# Swapping side chains on a nanobody against a Bacteroidota protein

The target was a nucleotidyltransferase domain-containing protein from Bacteroidota.

Target sequence: MDTATREYLLAKKEKVSKQFKKVMQELYGERLAKVILYGSYARGDFHEESDIDFLVVLNDESINTFREVKFVNEQINKIVLEWSMAISFVPMNIKRFEKAKTPLLHFIRKEGKIL

Starting nanobody, numbered sequentially along the chain: EVQLVESGGGQVETGGSLRLSCQASGSTSNILNMAWFRQRPGKEREFVATIFIEDGYETYGSSVKGRFTISRDNAKSTVYLQMNSLKPEDTAVYYCYAFRRGVESWGQGTQVTVSS

Predicted structure:
Amino acid sequence: MDTATREYLLAKKEKVSKQFKKVMQELYGERLAKVILYGSYARGDFHEESDIDFLVVLNDESINTFREVKFVNEQINKIVLEWSMAISFVPMNIKRFEKAKTPLLHFIRKEGKIL
Amino acid sequence: EVQLVESGGGQVETGGSLRLSCQASGSTSNILNMAWFRQRPGKEREFVATIFIEDGYETYGSSVKGRFTISRDNAKSTVYLQMNSLKPEDTAVYYCYAFRRGVESWGQGTQVTVSS
């Protein structure tokens, strides 16, 4: 991917990230602890088909991932269709975010960007 | 559908200036951003500048930042590219671009030639 196409995609990613955070704030309210950008867009090694990866940390004691995906799916799909940029949504409760030692959380703690 | 017509191309000496215009017509109310791209001889098309309609946010390709300015006339659905301090490397066909809910629209292009 050439440098100019990369710069344009980064501009769109900034708009998508702001809209995504706003939508998460509206849907979750006080349940929302953090929105974290991770993956290739956080590292800078994305390509045109890369997802924009978001971790959504919730204040809940526990969550059901499939229920949360269903809760947000329609609103995320609207962002995807509007901007033609794929989004990956991963919900997690705050205690798991703070304590778990999974490969995903290793990369997020190393390279994630809190929005 | 959006139709885009560029104008303002031409020949200019190194160090000179040109102003490109792009008028959008058709389904323009849902445009999210308008932009300029260029294709230099033997190169792939590259990003020059974009302006986002909702908030007026502008960003530029690194090769033109500080020399080129994108701007918009809300009343006319027109965007402009002011090109200052032109270099021979800026010689290209410049294309207007509009993005609207997953749909890209491209103009036919206007030639800019910068001579020594």

Every structure and outcome here came from a prediction model, not from a lab measurement.

## 1. L32V/F52L

These swaps shrank Leu32 in CDR1 and Phe52 in CDR2. Neither had known contacts, since the model could not reliably place the starting nanobody. The predicted annotation for L32V/F52L was affinity-reducing. The variant's position was also uncertain, leaving no contacts to explain the result.

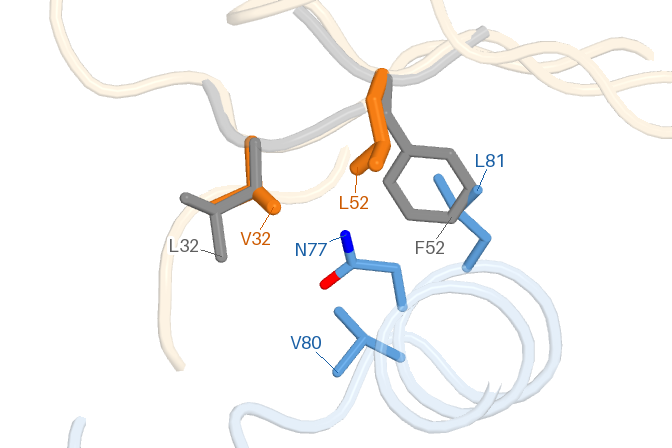
L32V/F52L near target Asn77, Val80 and Leu81, with the old binder overlaid on the new pose (old side chains gray, new orange, target blue). In every panel, a dashed line is a polar contact in that particular model; the text goes by what most predictions agree on, which may be fewer bonds.

## 2. Y57I

Tyr57 in CDR2, also without known contacts, became isoleucine. The model's call on Y57I was far better. A defined pose appeared, with Ile57 grazing the target's Lys18. Such light contact hardly explained the gain, so perhaps the smaller, branched side chain let the loop settle against the helix. This became the working design.

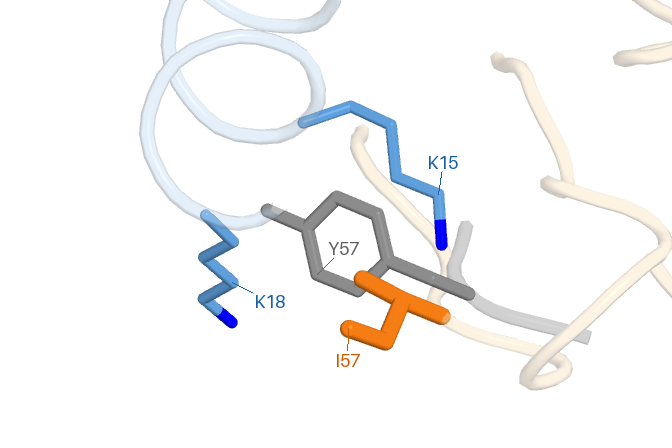
Y57I beside target Lys15 and Lys18.

## 3. G56D

Gly56 in CDR2 had no lasting contact with the target. For G56D, the model expected binding to hold. The aspartate found no partner either, which probably explained why its charge mattered so little. Gly56 stayed.

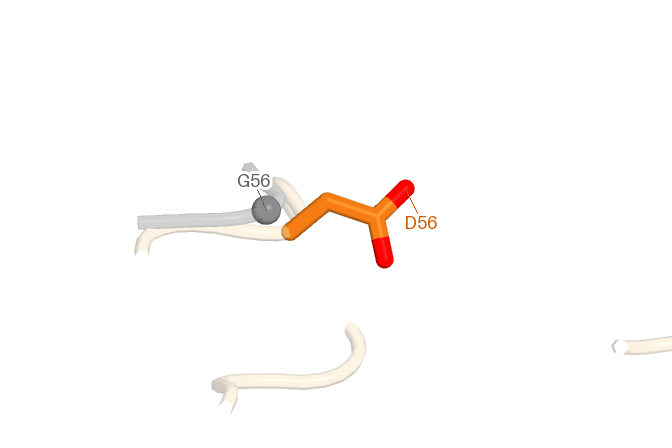
G56D, with no target residue close enough to draw.

## 4. N33T/D55L

Asn33 in CDR1 hydrogen-bonded to the target's Tyr8, while Asp55 in CDR2 formed a salt bridge with target Lys15. Honestly, N33T/D55L looked like a big step backward in the prediction. The pose became uncertain. Leucine cannot pair with a charge, and threonine may have been too short to reach Tyr8, so either swap could have been responsible.

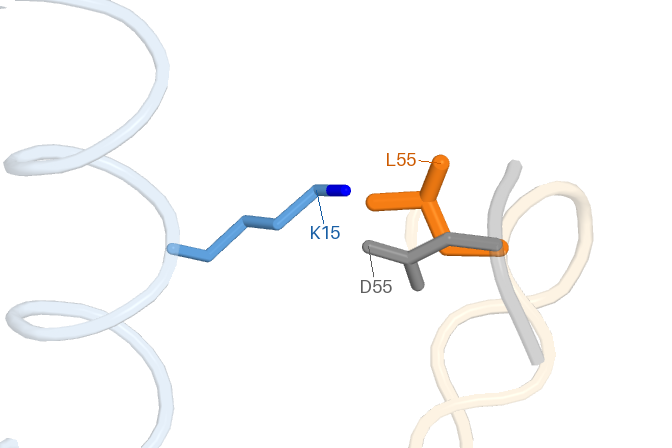
D55L near target Lys15, overlaid on the earlier pose.

## 5. T59I/R101P

Thr59 in CDR2 rested on target Ala11, and Arg101 in CDR3 brushed target Leu81 and Glu82. Our model suggested that T59I/R101P greatly enhanced recognition of the target.

Ile59 reached Glu14 as well as Ala11, Pro101 sat against Glu82, and framework Arg45 gained contact with target Ala4. Isoleucine plausibly covered more of the helix while proline stiffened CDR3, though their contributions could not be separated. Both joined the working design.

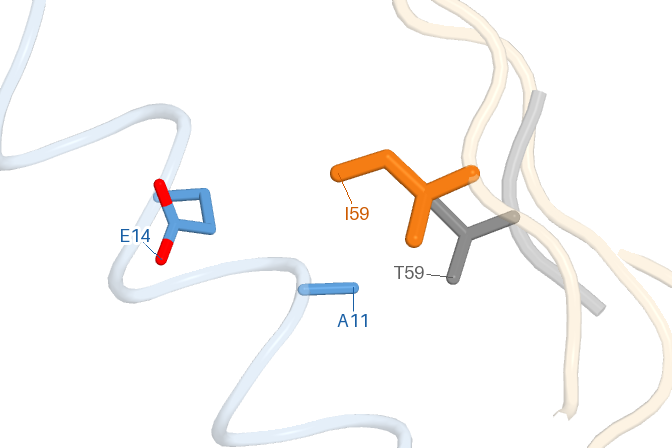
T59I beside target Ala11 and Glu14.

## 6. N33S/D55Q

Asn33, bonded to target Tyr8, became serine, and Asp55, paired with target Lys15, became glutamine. With N33S/D55Q, predicted binding came out far weaker than for the working design. The model could no longer place the nanobody. Both replacements were polar, but serine's shorter reach or glutamine's lack of charge may have been costly.

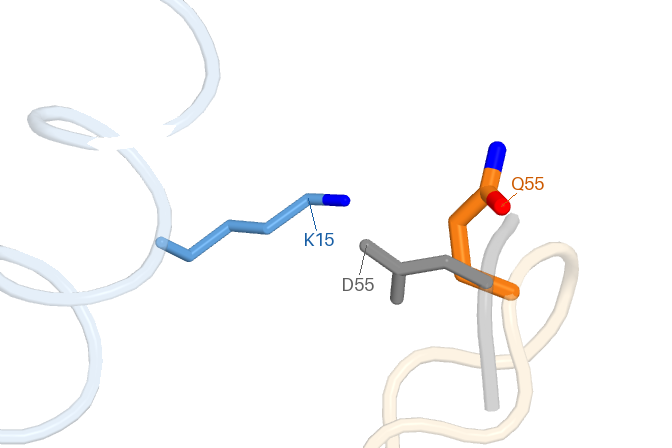
D55Q near target Lys15, overlaid on the earlier pose.

## 7. N33Q/F52Y

This trial lengthened Asn33, the partner of target Tyr8, and added a hydroxyl to Phe52, which lay against target Lys15 and Trp83. The computed annotation for N33Q/F52Y was strongly affinity-reducing. No reliable pose remained. Both swaps added bulk, possibly where the interface had little room.

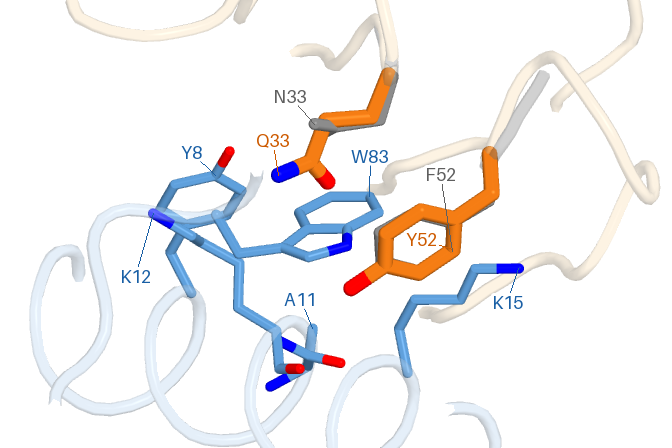
N33Q/F52Y among target Tyr8, Ala11, Lys12, Lys15 and Trp83, overlaid on the earlier pose.

## 8. F52I/F99I

Phe52 touched target Lys15 and Trp83, and Phe99 in CDR3 also leaned on Trp83. For F52I/F99I, the prediction was far worse. The pose dissolved into uncertainty. Isoleucine kept both positions hydrophobic, which suggested that the size or flat shape of at least one ring mattered.

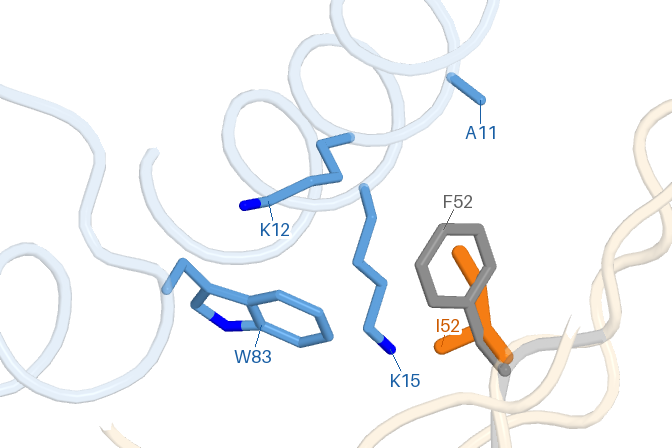
F52I near target Ala11, Lys12, Lys15 and Trp83, overlaid on the earlier pose.

## 9. I59L/F99D

Ile59 covered target Ala11 and Glu14, while Phe99 met target Trp83. The model expected binding to fall sharply for I59L/F99D, and it could not settle on a pose. Replacing an aromatic contact with a charge seemed the likelier cause, but leucine's different branching could also have contributed.

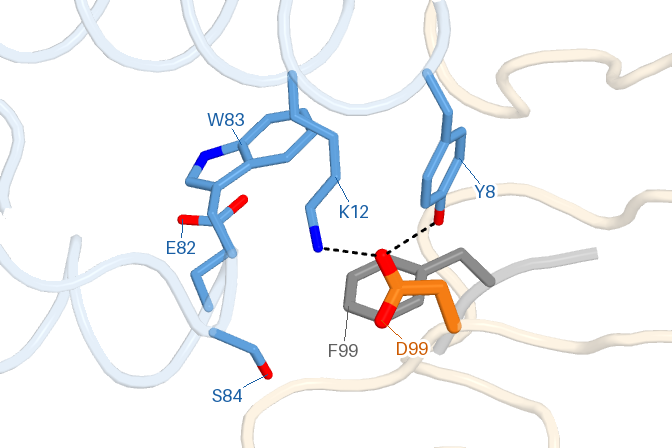
F99D near target Tyr8, Lys12, Glu82, Trp83 and Ser84.

## 10. I57Y/F99K

Ile57, by now resting on target Lys18, reverted to tyrosine, and Phe99, against target Trp83, became lysine. Honestly, the modelled I57Y/F99K mutant looked like a major setback. Its placement was unreliable. Because this undid the swap from trial 2, the result said little about lysine at 99 alone.

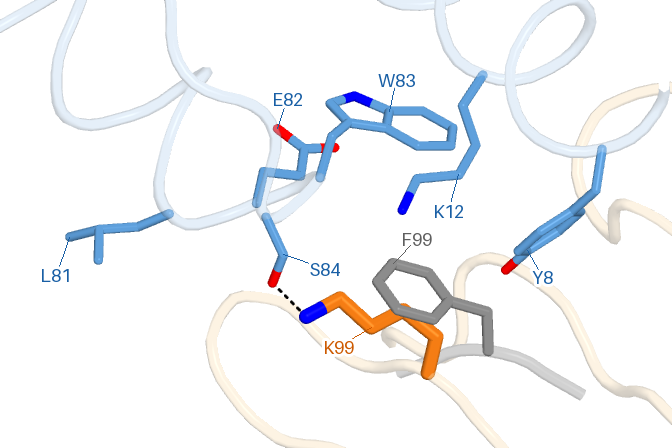
F99K near target Tyr8, Lys12, Glu82 and Trp83.

## 11. N33D

Asn33, hydrogen-bonded to target Tyr8, became its acidic counterpart. Our model suggested that N33D left recognition about the same. Asp33 kept the bond and also nestled against Tyr8. Its nearly identical shape probably let it do asparagine's job, and the working design kept Asn33.

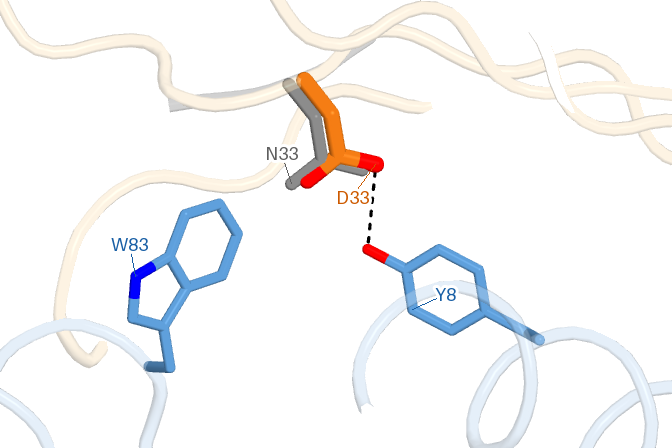
N33D beside target Tyr8 and Trp83.

## 12. L32F/F52Y

Leu32 sat against target Glu82 and Trp83, and Phe52 against target Lys15 and Trp83. With L32F/F52Y, computed binding came out much weaker than for the working design. No dependable pose emerged. Enlarging two neighbours of the same tryptophan may have crowded it.

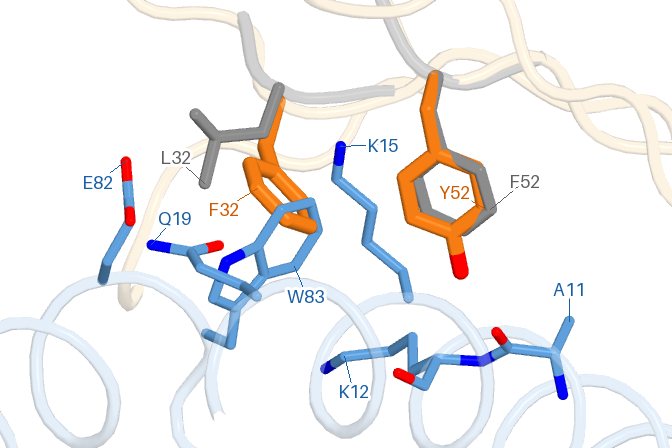
L32F/F52Y near target Lys15, Glu82 and Trp83, overlaid on the earlier pose.

## 13. I59V/P101H

Ile59 spanned target Ala11 and Glu14, and Pro101 touched target Glu82. I59V/P101H was predicted to be strongly affinity-reducing.

Val59 reached only Ala11, while His101 still met Glu82. Phe99 picked up target Ser84, but framework Phe37 and Arg45 lost target Ala4, and the binder's Glu54 lost its salt bridge to Lys15. A shorter side chain at 59, a looser CDR3, or both may have shifted the whole nanobody.

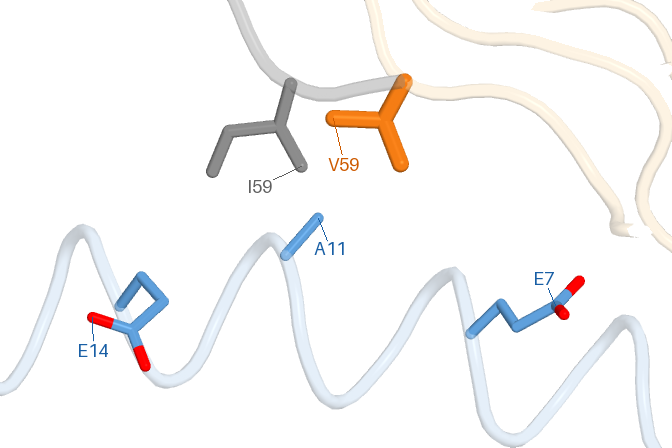
I59V beside target Glu7, Ala11 and Glu14.

## 14. F52Y/G102T

Phe52 lay on target Lys15 and Trp83, and Gly102 in CDR3 just skimmed target Ser84. The model's verdict on F52Y/G102T was far worse. As with every Tyr52 variant, the pose became uncertain. That pattern cast suspicion on the hydroxyl, although it was never tested alone and threonine could have strained CDR3.

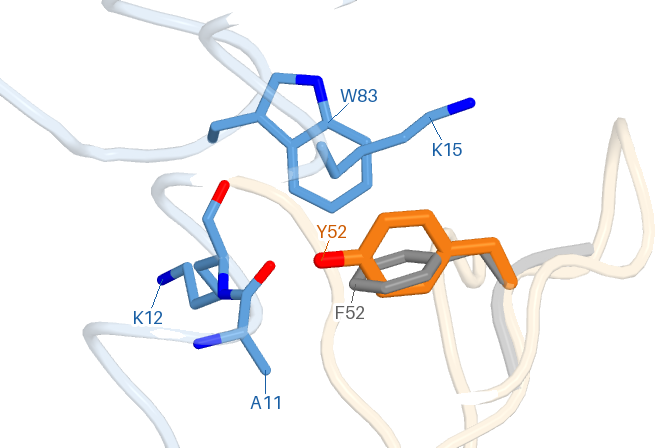
F52Y near target Ala11, Lys12, Lys15 and Trp83, overlaid on the earlier pose.

## 15. L32H/P101K

Leu32 contacted target Glu82 and Trp83, and Pro101 contacted Glu82. For L32H/P101K, the model expected binding to fall.

His32 kept both contacts and added a hydrogen bond to Glu82, but Lys101 only grazed Leu81 and Glu82. Phe52 gained target Tyr8 and Lys12, and Ile59 gained Ala4. Meanwhile Phe37 lost Ala4 and Tyr8, and Arg45 lost Ala4. The new bond apparently could not offset the weakened framework contact.

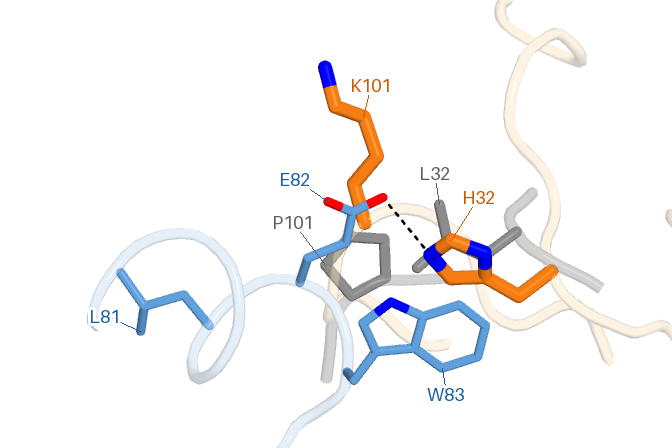
L32H/P101K beside target Leu81, Glu82 and Trp83.

## 16. N30S/Y97F

Asn30 in CDR1 had no steady partner, while Tyr97 in CDR3 pressed against target Tyr8 and hydrogen-bonded to it. Honestly, N30S/Y97F looked like an improvement in the model.

Ser30 made no lasting contact either. Phe97 gave up the hydrogen bond but stayed against Tyr8, and Phe99 gained target Lys12. The ring seemed to matter more than the hydroxyl, though an indirect effect of Ser30 remained possible. Both swaps entered the working design.

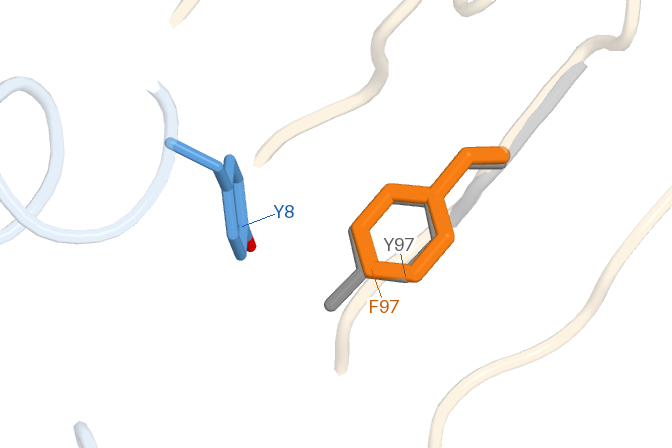
Y97F beside target Tyr8.

## 17. N33I/T50I

Asn33 hydrogen-bonded to target Tyr8, and Thr50 in CDR2 lightly touched Tyr8 and Ala11. Our model suggested that N33I/T50I hindered recognition.

Ile33 traded the bond for nonpolar contact with target Tyr8, Lys12 and Trp83. Ile50 met Tyr8, and Phe99 gained Ser84. However, framework Phe47 lost Tyr8, Ile57 lost Lys18, and Ile59 lost Glu14. Extra bulk in the centre may have lifted these residues away. The pose survived, so the hydrogen bond at 33 was not indispensable.

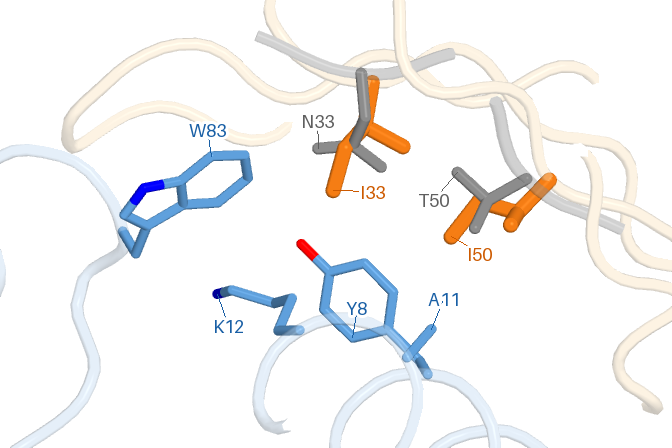
N33I/T50I among target Tyr8, Ala11, Lys12 and Trp83.

## What this target wants

The best design came from trial 16 and carried N30S/Y57I/T59I/Y97F/R101P. It had a confidently modelled interface and was predicted to bind far better than the start.

Final sequence: EVQLVESGGGQVETGGSLRLSCQASGSTSSILNMAWFRQRPGKEREFVATIFIEDGIEIYGSSVKGRFTISRDNAKSTVYLQMNSLKPEDTAVYYCFAFRPGVESWGQGTQVTVSS

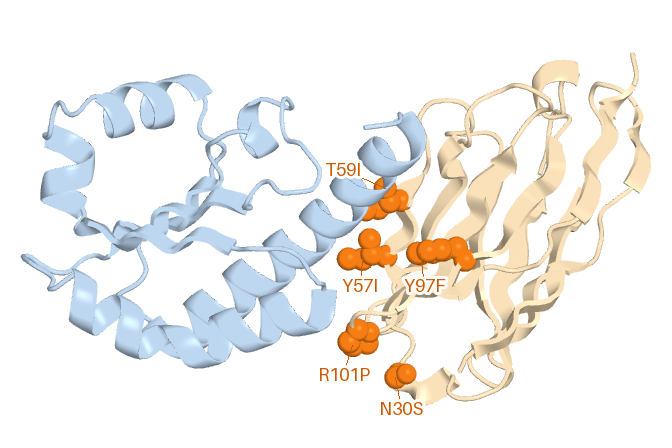
The final complex, with the target pale blue, the nanobody pale orange and the changed side chains as orange spheres.

The predictions favored aromatic rings around the target's Tyr8 and Trp83. The binder's Phe37, Phe47 and Phe97 gathered at Tyr8, while Phe52 and Phe99 joined Leu32 at Trp83. Position 33 suited asparagine or aspartate, either of which could hydrogen-bond to Tyr8.

Along the target's first helix, the model preferred isoleucine at 57 against Lys18 and at 59 against Ala11 and Glu14, with acidic Glu54 and Asp55 pairing with Lys15. Proline at 101 suited target Glu82. The framework contributed too, with Arg45 engaging target Asp2, Ala4 and Thr5, and Ser62 bonding to Glu7.

The predictions disfavored tyrosine at 57, replacing Phe52 or Phe99, removing the charge at 55, and adding bulk at 33 and 50. Only the preference at 57 rested on a single swap, so the other warnings were less certain. New local contacts did not pay off when the nanobody lost its hold elsewhere on the helix.